# Fitting a nanobody to the helices of a MerR family regulator

Greasy side chains favor burial, while charged ones need water or a partner. A binding site that mixes the two asks a binder to cover the first kind without stranding the second. That is the problem posed by a mostly helical surface on a MerR family transcriptional regulator from an unclassified Clostridioides.

The target, possibly a single domain of the protein: MKYPMDDVSKITNISSSSIRFYEEKDLLLSISSKPSGVRYFCEEDIERLTFIKDLKNAGLSIKDIHECFHLCDMGDDTIDKRIQLFQ

The starting nanobody: EVQLVESGGGLVQPGGSLRLSCAASGFALRFAITAWFRQAPGKEREFVAESRPFAPIKYGASVVGRFTMSRDDSKNTVYLQMNSLRAEDTAVYYCAALIFIGGGKTEVYWGQGTLVTVSS

This is the structural model for those sequences.
Amino acid sequence: MKYPMDDVSKITNISSSSIRFYEEKDLLLSISSKPSGVRYFCEEDIERLTFIKDLKNAGLSIKDIHECFHLCDMGDDTIDKRIQLFQ
Amino acid sequence: EVQLVESGGGLVQPGGSLRLSCAASGFALRFAITAWFRQAPGKEREFVAESRPFAPIKYGASVVGRFTMSRDDSKNTVYLQMNSLRAEDTAVYYCAALIFIGGGKTEVYWGQGTLVTVSS
Repeated sequence: MKYPMDDVSKITNISSSSIRFYEEKDLLLSISSKPSGVRYFCEEDIERLTFIKDLKNAGLSIKDIHECFHLCDMGDDTIDKRIQLFQ
Repeated sequence: EVQLVESGGGLVQPGGSLRLSCAASGFALRFAITAWFRQAPGKEREFVAESRPFAPIKYGASVVGRFTMSRDDSKNTVYLQMNSLRAEDTAVYYCAALIFIGGGKTEVYWGQGTLVTVSS
């Protein structure tokens, strides 16, 4: 399912300008529609936005949040690579 | 000080159930990649389950469908619900956490383990 900006802002209680800022920081998976430029967000984007809000409330910087998301996305599908993360 | 403390191990009959807990202190589990491993006598450590943000729980092939991992952020605790237990599930079960410490660096912590014995 995909969501327009207004719906995401209402669901998360985050302003559209803040959501754009997070997108510019590569924290979201959003897709711009061309040529209209209308943005669509997936359900994972809503989860990411909620997580960003929690992490900022916990005092993490945007840089820290970016590193956290990178680590959470790191690692391929194999069990062996997941095991190596804990070595 | 970062600590992981497992609990809930014990003796259980085949076909039974047991719930393991891993209580974390010194960091927030919601920011961590957490996992369960196990080691049976004379065998190498085996992957059981992994929880990470934004992803489904990943399970080892030997336990999928029988074990369920979960997390309670309010208690800063992860759980391993073990159902339909078999003799081959007998092992010491370990909780592990990978945390990031800023600047692109990570640290890994292990609990001391909790023994699960499945025997009639």

Nothing here is measured: the structures are predicted, and every binding outcome is inferred from them. Numbering runs sequentially along each chain, with no antibody scheme. Each mutant is built on, and compared with, the current lead, the best design so far.

## F31T and T106G

In the binder's CDR1, Phe31 rests against target Phe51 and Leu55, while Thr106 in CDR3 only grazes target Leu71.

Predicted affinity increases sharply, and this mutant becomes the current lead. Thr31 keeps both neighbors and adds target Asp54, Gly106 has no steady partner, and binder Arg30 now reaches target Thr50. A smaller residue at 31 may let CDR1 settle closer, though either edit could be responsible.

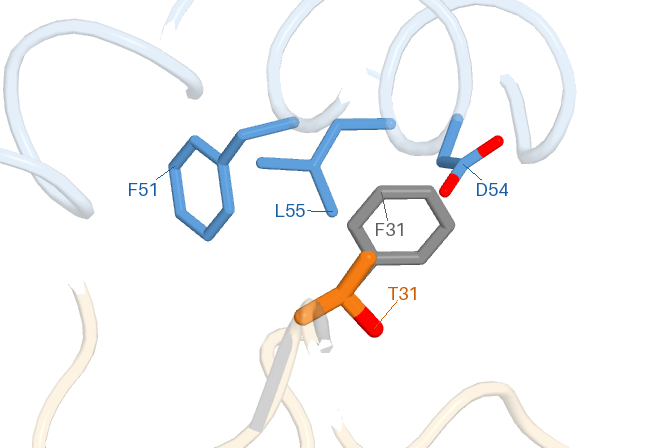
F31T beside target Phe51, Asp54 and Leu55, with the old binder laid onto the new pose (old side chain gray, new orange, target residues blue). Only one of the repeated predictions is pictured each time, with dashes for its possible hydrogen bonds; some don't hold up in repeat predictions, and the text doesn't count them.

## R30W and T31Y

Binder Arg30 touches target Thr50 and forms a salt bridge with Asp54. Thr31 lies against target Phe51, Asp54 and Leu55.

The result is a large decrease in predicted affinity, with no reliable placement of the binder. Removing the charge and crowding CDR1 with rings are both plausible causes.

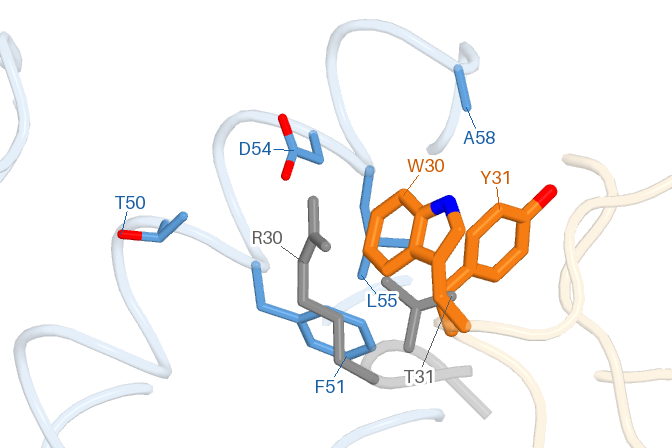
R30W and T31Y with target Thr50, Phe51, Asp54 and Leu55.

## F100Y

Phe100 in CDR3 sits among target Phe51, Cys68, Leu71 and Cys72.

Predicted affinity decreases steeply. Tyr100 leaves Phe51 and Cys72 for target Leu60, Asp64 and Glu67, hydrogen-bonding to the last. Its hydroxyl probably draws the ring toward polar company, at the expense of nonpolar packing.

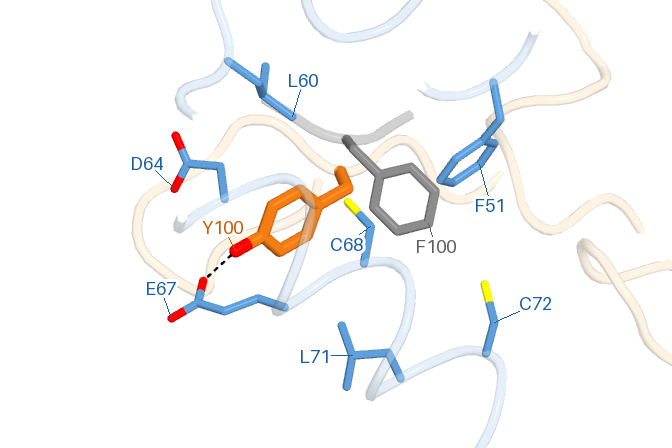
F100Y among target Phe51, Glu67, Cys68, Leu71 and Cys72.

## R30P and F100Y

This mutant replaces binder Arg30, the partner of target Thr50 and Asp54, and again alters Phe100 in its nonpolar patch.

Again predicted affinity decreases greatly, and the binding geometry is uncertain. Proline cannot form the salt bridge, but F100Y is costly alone, so the share due to R30P is unknown.

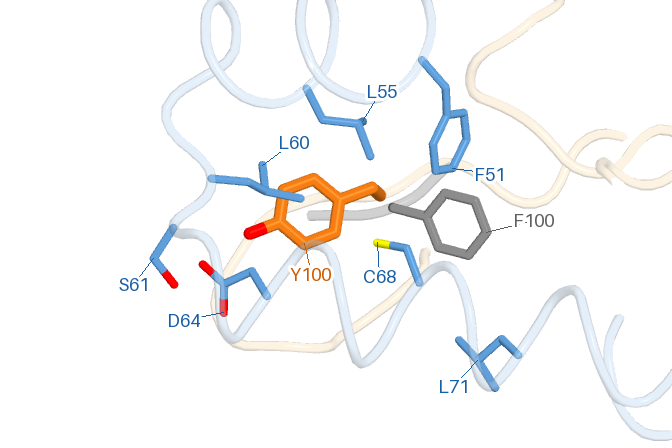
F100Y near target Phe51, Cys68 and Leu71, with the mutant laid onto the earlier design's pose.

## E50Q and P53W

In CDR2, Glu50 forms a salt bridge with target Arg82, and Pro53 nestles against target Phe51 and Cys72.

A sharp decrease in predicted affinity follows, and no dependable pose emerges. Glutamine gives up the charge, and tryptophan may be too big for proline's place; their effects cannot be separated.

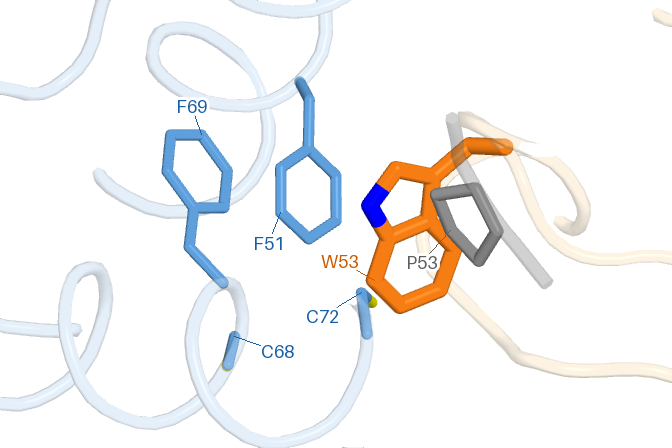
P53W beside target Phe51, Cys68, Phe69 and Cys72.

## G102P

Gly102 in CDR3 makes only glancing contact with target Leu60 and Asp64.

Here predicted affinity increases, and G102P joins the current lead. Pro102 lies against the target loop at Gly59 and Leu60, and the backbone hydrogen bond of binder Gly104 moves from target Glu67 to Asp64. Proline likely adds nonpolar surface while stiffening a glycine-rich loop.

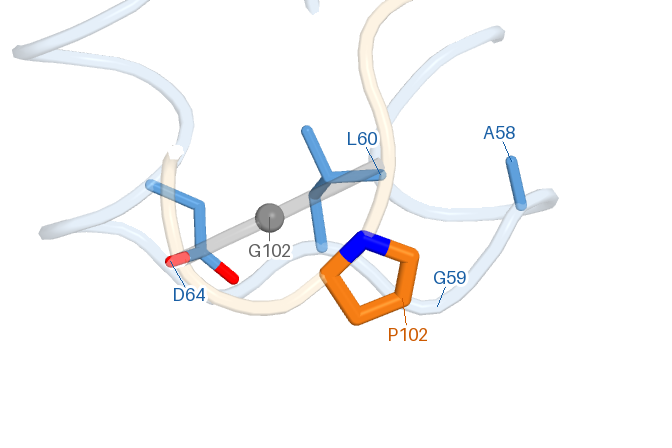
G102P next to target Ala58, Gly59, Leu60 and Asp64.

## L98S, G104A and V108E

Within CDR3, Leu98 contacts target Leu85, the backbone of Gly104 bonds to target Asp64, and Val108 contacts target Phe86.

Predicted affinity decreases. Ala104 keeps the backbone bond and Glu108 gains a salt bridge with target Arg82, but the pose shifts. Ser98 leaves Leu85, and binder residues 35, 37 and 108 all leave Phe86. The new charge pair apparently does not repay the lost hydrophobic cover.

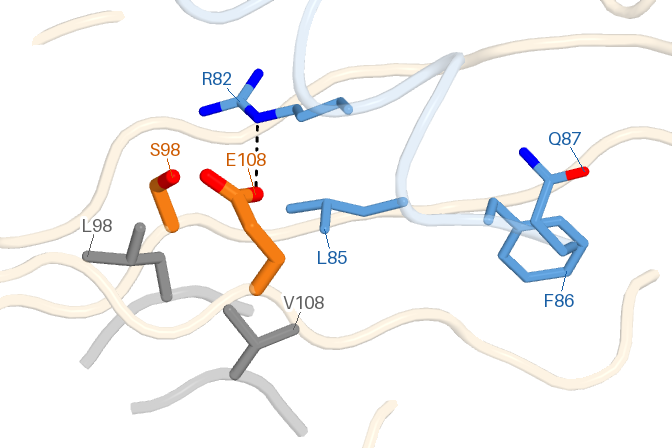
L98S and V108E with target Arg82, Leu85 and Phe86.

## I33Y and E107A

Ile33 in CDR1 touches target Leu85 and Phe86. Glu107 in CDR3 has no lasting contact.

The pair brings a decrease in predicted affinity. Ala107 remains unengaged, while Tyr33 leaves Phe86 and hydrogen-bonds to the backbone of target Leu71 and Cys72. Binder Arg52 loses its backbone bonds to target Leu71 and Met74, so tyrosine may simply displace an existing partner.

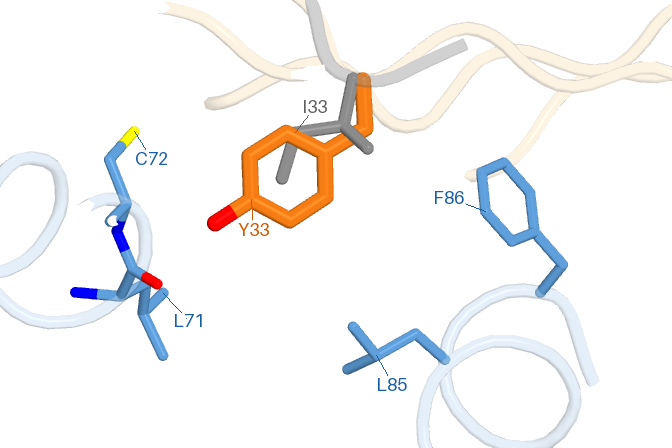
I33Y among target Leu71, Cys72, Leu85 and Phe86.

## T34R and F100A

Thr34 in CDR1 just brushes target Phe86, whereas binder Phe100 contacts target Phe51, Cys68, Leu71 and Cys72.

With these edits, predicted affinity decreases. Arg34 finds no steady partner, and Ala100 only skims target Leu55, Leu60 and Cys68. Emptying the ring's space is a likely cause, although T34R may contribute.

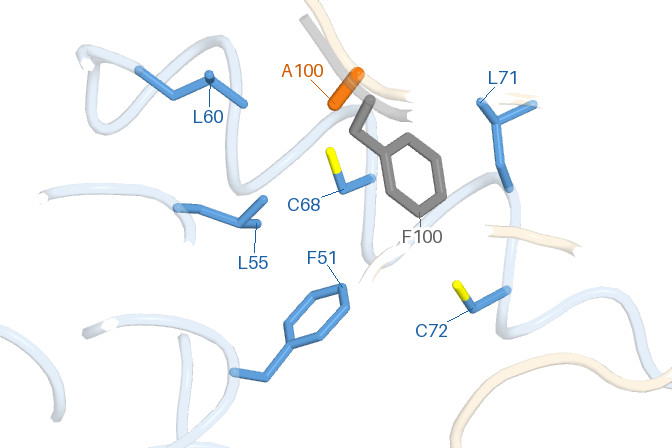
F100A with target Phe51, Cys68, Leu71 and Cys72.

## F100L

Binder Phe100, which spans the patch from target Phe51 to Cys72, now becomes leucine.

Predicted affinity decreases by a wide margin. Leu100 touches target Glu67, Cys68 and Leu71 but, like tyrosine and alanine, misses Phe51 and Cys72. The patch seems to favor a flat, wholly nonpolar ring. The contacts do not explain why this mutant fares worse than the one carrying alanine.

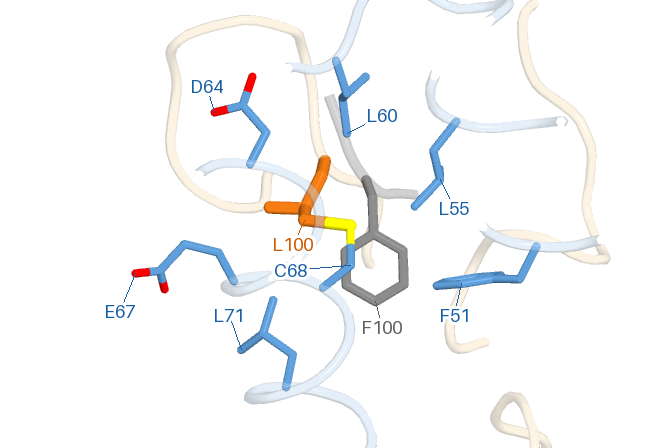
F100L near target Phe51, Glu67, Cys68 and Leu71.

## L98M, P102R and V108N

In CDR3, Leu98 meets target Leu85, Pro102 meets target Gly59 and Leu60, and Val108 meets target Phe86.

For this mutant, predicted affinity decreases. Met98 reaches both Leu85 and Phe86, and Asn108 stays on Phe86 while bonding to the Leu85 backbone. However, Arg102 loses Leu60, and binder Arg52 loses its salt bridge with target Asp77. Giving up proline's fit and rigidity may outweigh the gains.

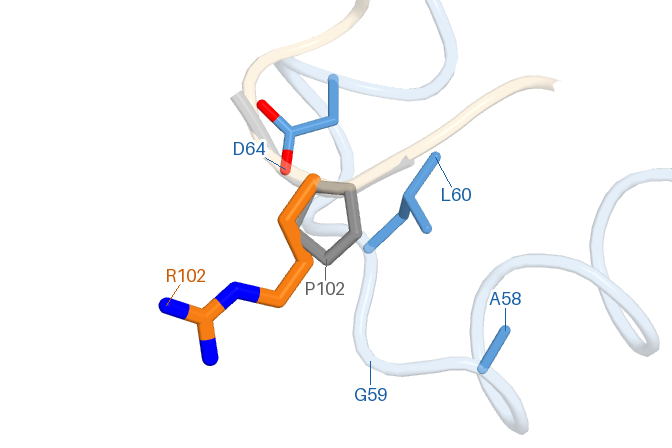
P102R beside target Gly59, Leu60 and Asp64.

## R52Y and A96I

Arg52 in CDR2 bonds to the backbone of target Leu71 and Met74, touches Cys72 and pairs with Asp77, despite the like charge of target Arg82 nearby. Ala96 in CDR3 contacts target Phe86.

Predicted affinity decreases, and the binder shifts. Tyr52 bonds instead to the backbone of target Ile79, while binder residues 33, 35 and 96 leave Phe86. Tyrosine cannot reproduce arginine's charged network, and isoleucine may crowd the target's ring.

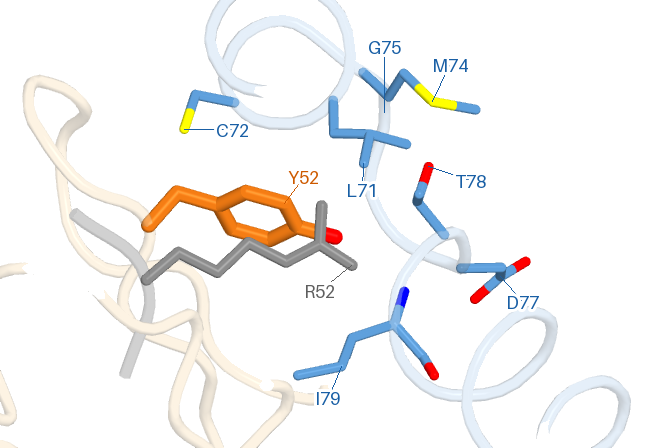
R52Y with target Leu71, Met74, Asp77 and Ile79.

## G103K

Gly103 in CDR3 hydrogen-bonds to target Asp64 through its backbone.

Predicted affinity is essentially unchanged, and the current lead stays. Lys103 keeps that bond but adds no salt bridge, which suggests the backbone does the work here.

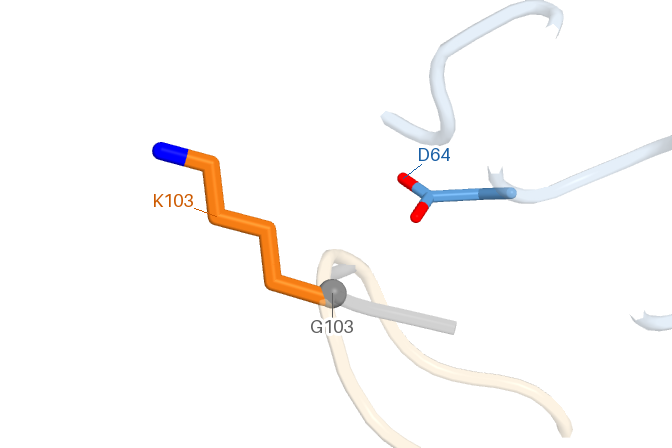
G103K beside target Asp64.

## A55S, I101V and G106R

Ala55 in CDR2 lightly touches target Cys72. In CDR3, Ile101 grazes target Leu60, and Gly106 has no steady contact.

Predicted affinity increases, so all three edits pass into the current lead. Ser55 hydrogen-bonds to the Cys72 backbone, Val101 remains marginal, and Arg106 lies against target Leu71. Binder Phe100 loses target Phe51, so that contact seems dispensable. The serine hydroxyl and arginine's long stem may both help, but neither is tested alone.

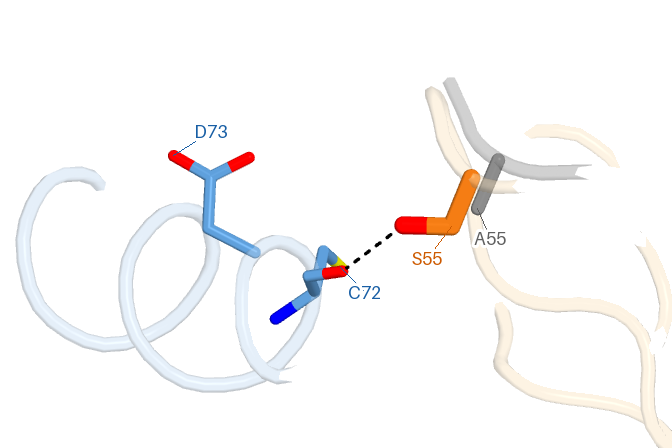
A55S next to target Cys72 and Asp73.

## R106L

Arg106 in the binder's CDR3 leans on target Leu71.

The swap decreases predicted affinity. Leu106 still touches Leu71, while binder Arg52 loses some contact with target Asp77. Arginine's charged tip may suit this edge better, though the contacts offer no clear explanation.

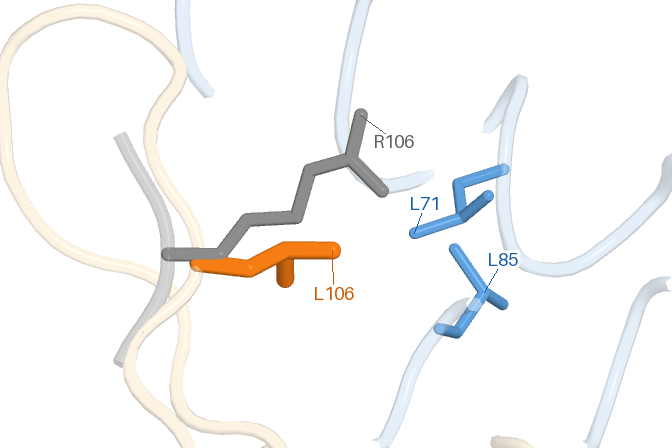
R106L with target Leu71 and Leu85.

## R52L and P102D

Binder Arg52 engages target Leu71, Cys72, Met74 and Asp77, and Pro102 covers target Gly59 and Leu60.

Predicted affinity decreases sharply. Leu52 touches target Cys72 and Arg82 but can form neither the hydrogen bonds nor the salt bridge. Asp102 retains only Leu60 and brings a negative charge to a nonpolar contact. Either change could be costly.

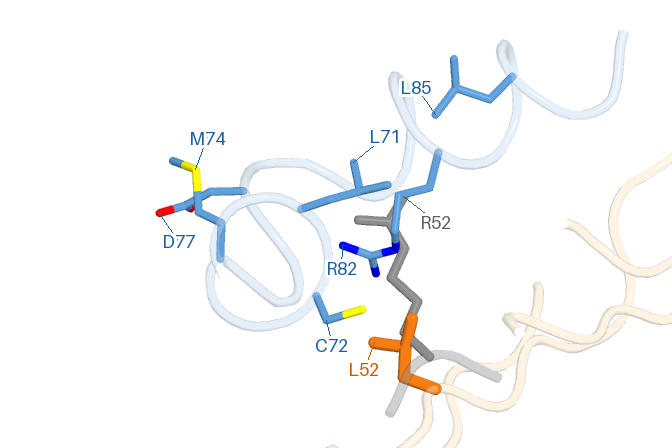
R52L among target Leu71, Cys72, Met74, Asp77 and Arg82.

## The resulting design

The best design overall carries F31T, A55S, I101V, G102P and T106R, the last reached by way of glycine. Its predicted affinity is far above that of the start, and its interface is modelled with confidence.

Its sequence: EVQLVESGGGLVQPGGSLRLSCAASGFALRTAITAWFRQAPGKEREFVAESRPFSPIKYGASVVGRFTMSRDDSKNTVYLQMNSLRAEDTAVYYCAALIFVPGGKREVYWGQGTLVTVSS

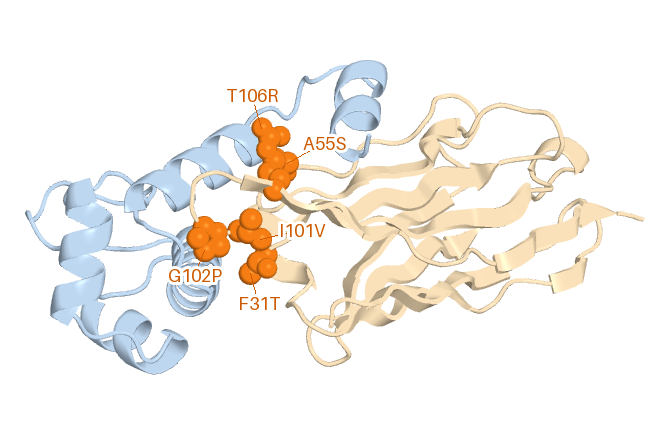
The final complex, with the target pale blue, the binder pale orange and the side chains that differ from the start as orange spheres.

## What this target wants

The predictions favor nonpolar cover in two main places. Target Cys68, Leu71 and Cys72 take phenylalanine at binder position 100. Target Phe86 is surrounded by binder Ile33, Ala35, Phe37, Ala96, Leu98, Val108 and Trp110. Nearby, binder Pro53 and Phe54 cover target Phe51, and proline at 102 suits the target's Gly59 and Leu60.

Around these patches, the favored designs pair binder Arg30 with target Asp54, Glu50 with target Arg82, and Arg52 with target Asp77 and nearby backbone. They also carry small polar residues at binder positions 31 and 55, though all this evidence comes from combined edits. Arginine is preferred to leucine at 106, and position 103 tolerates lysine.

The predictions argue most clearly against replacing Phe100. They also discourage removing Arg52 or Pro102, adding bulky rings to CDR1 or position 53, and trading nonpolar packing for a new hydrogen bond or salt bridge.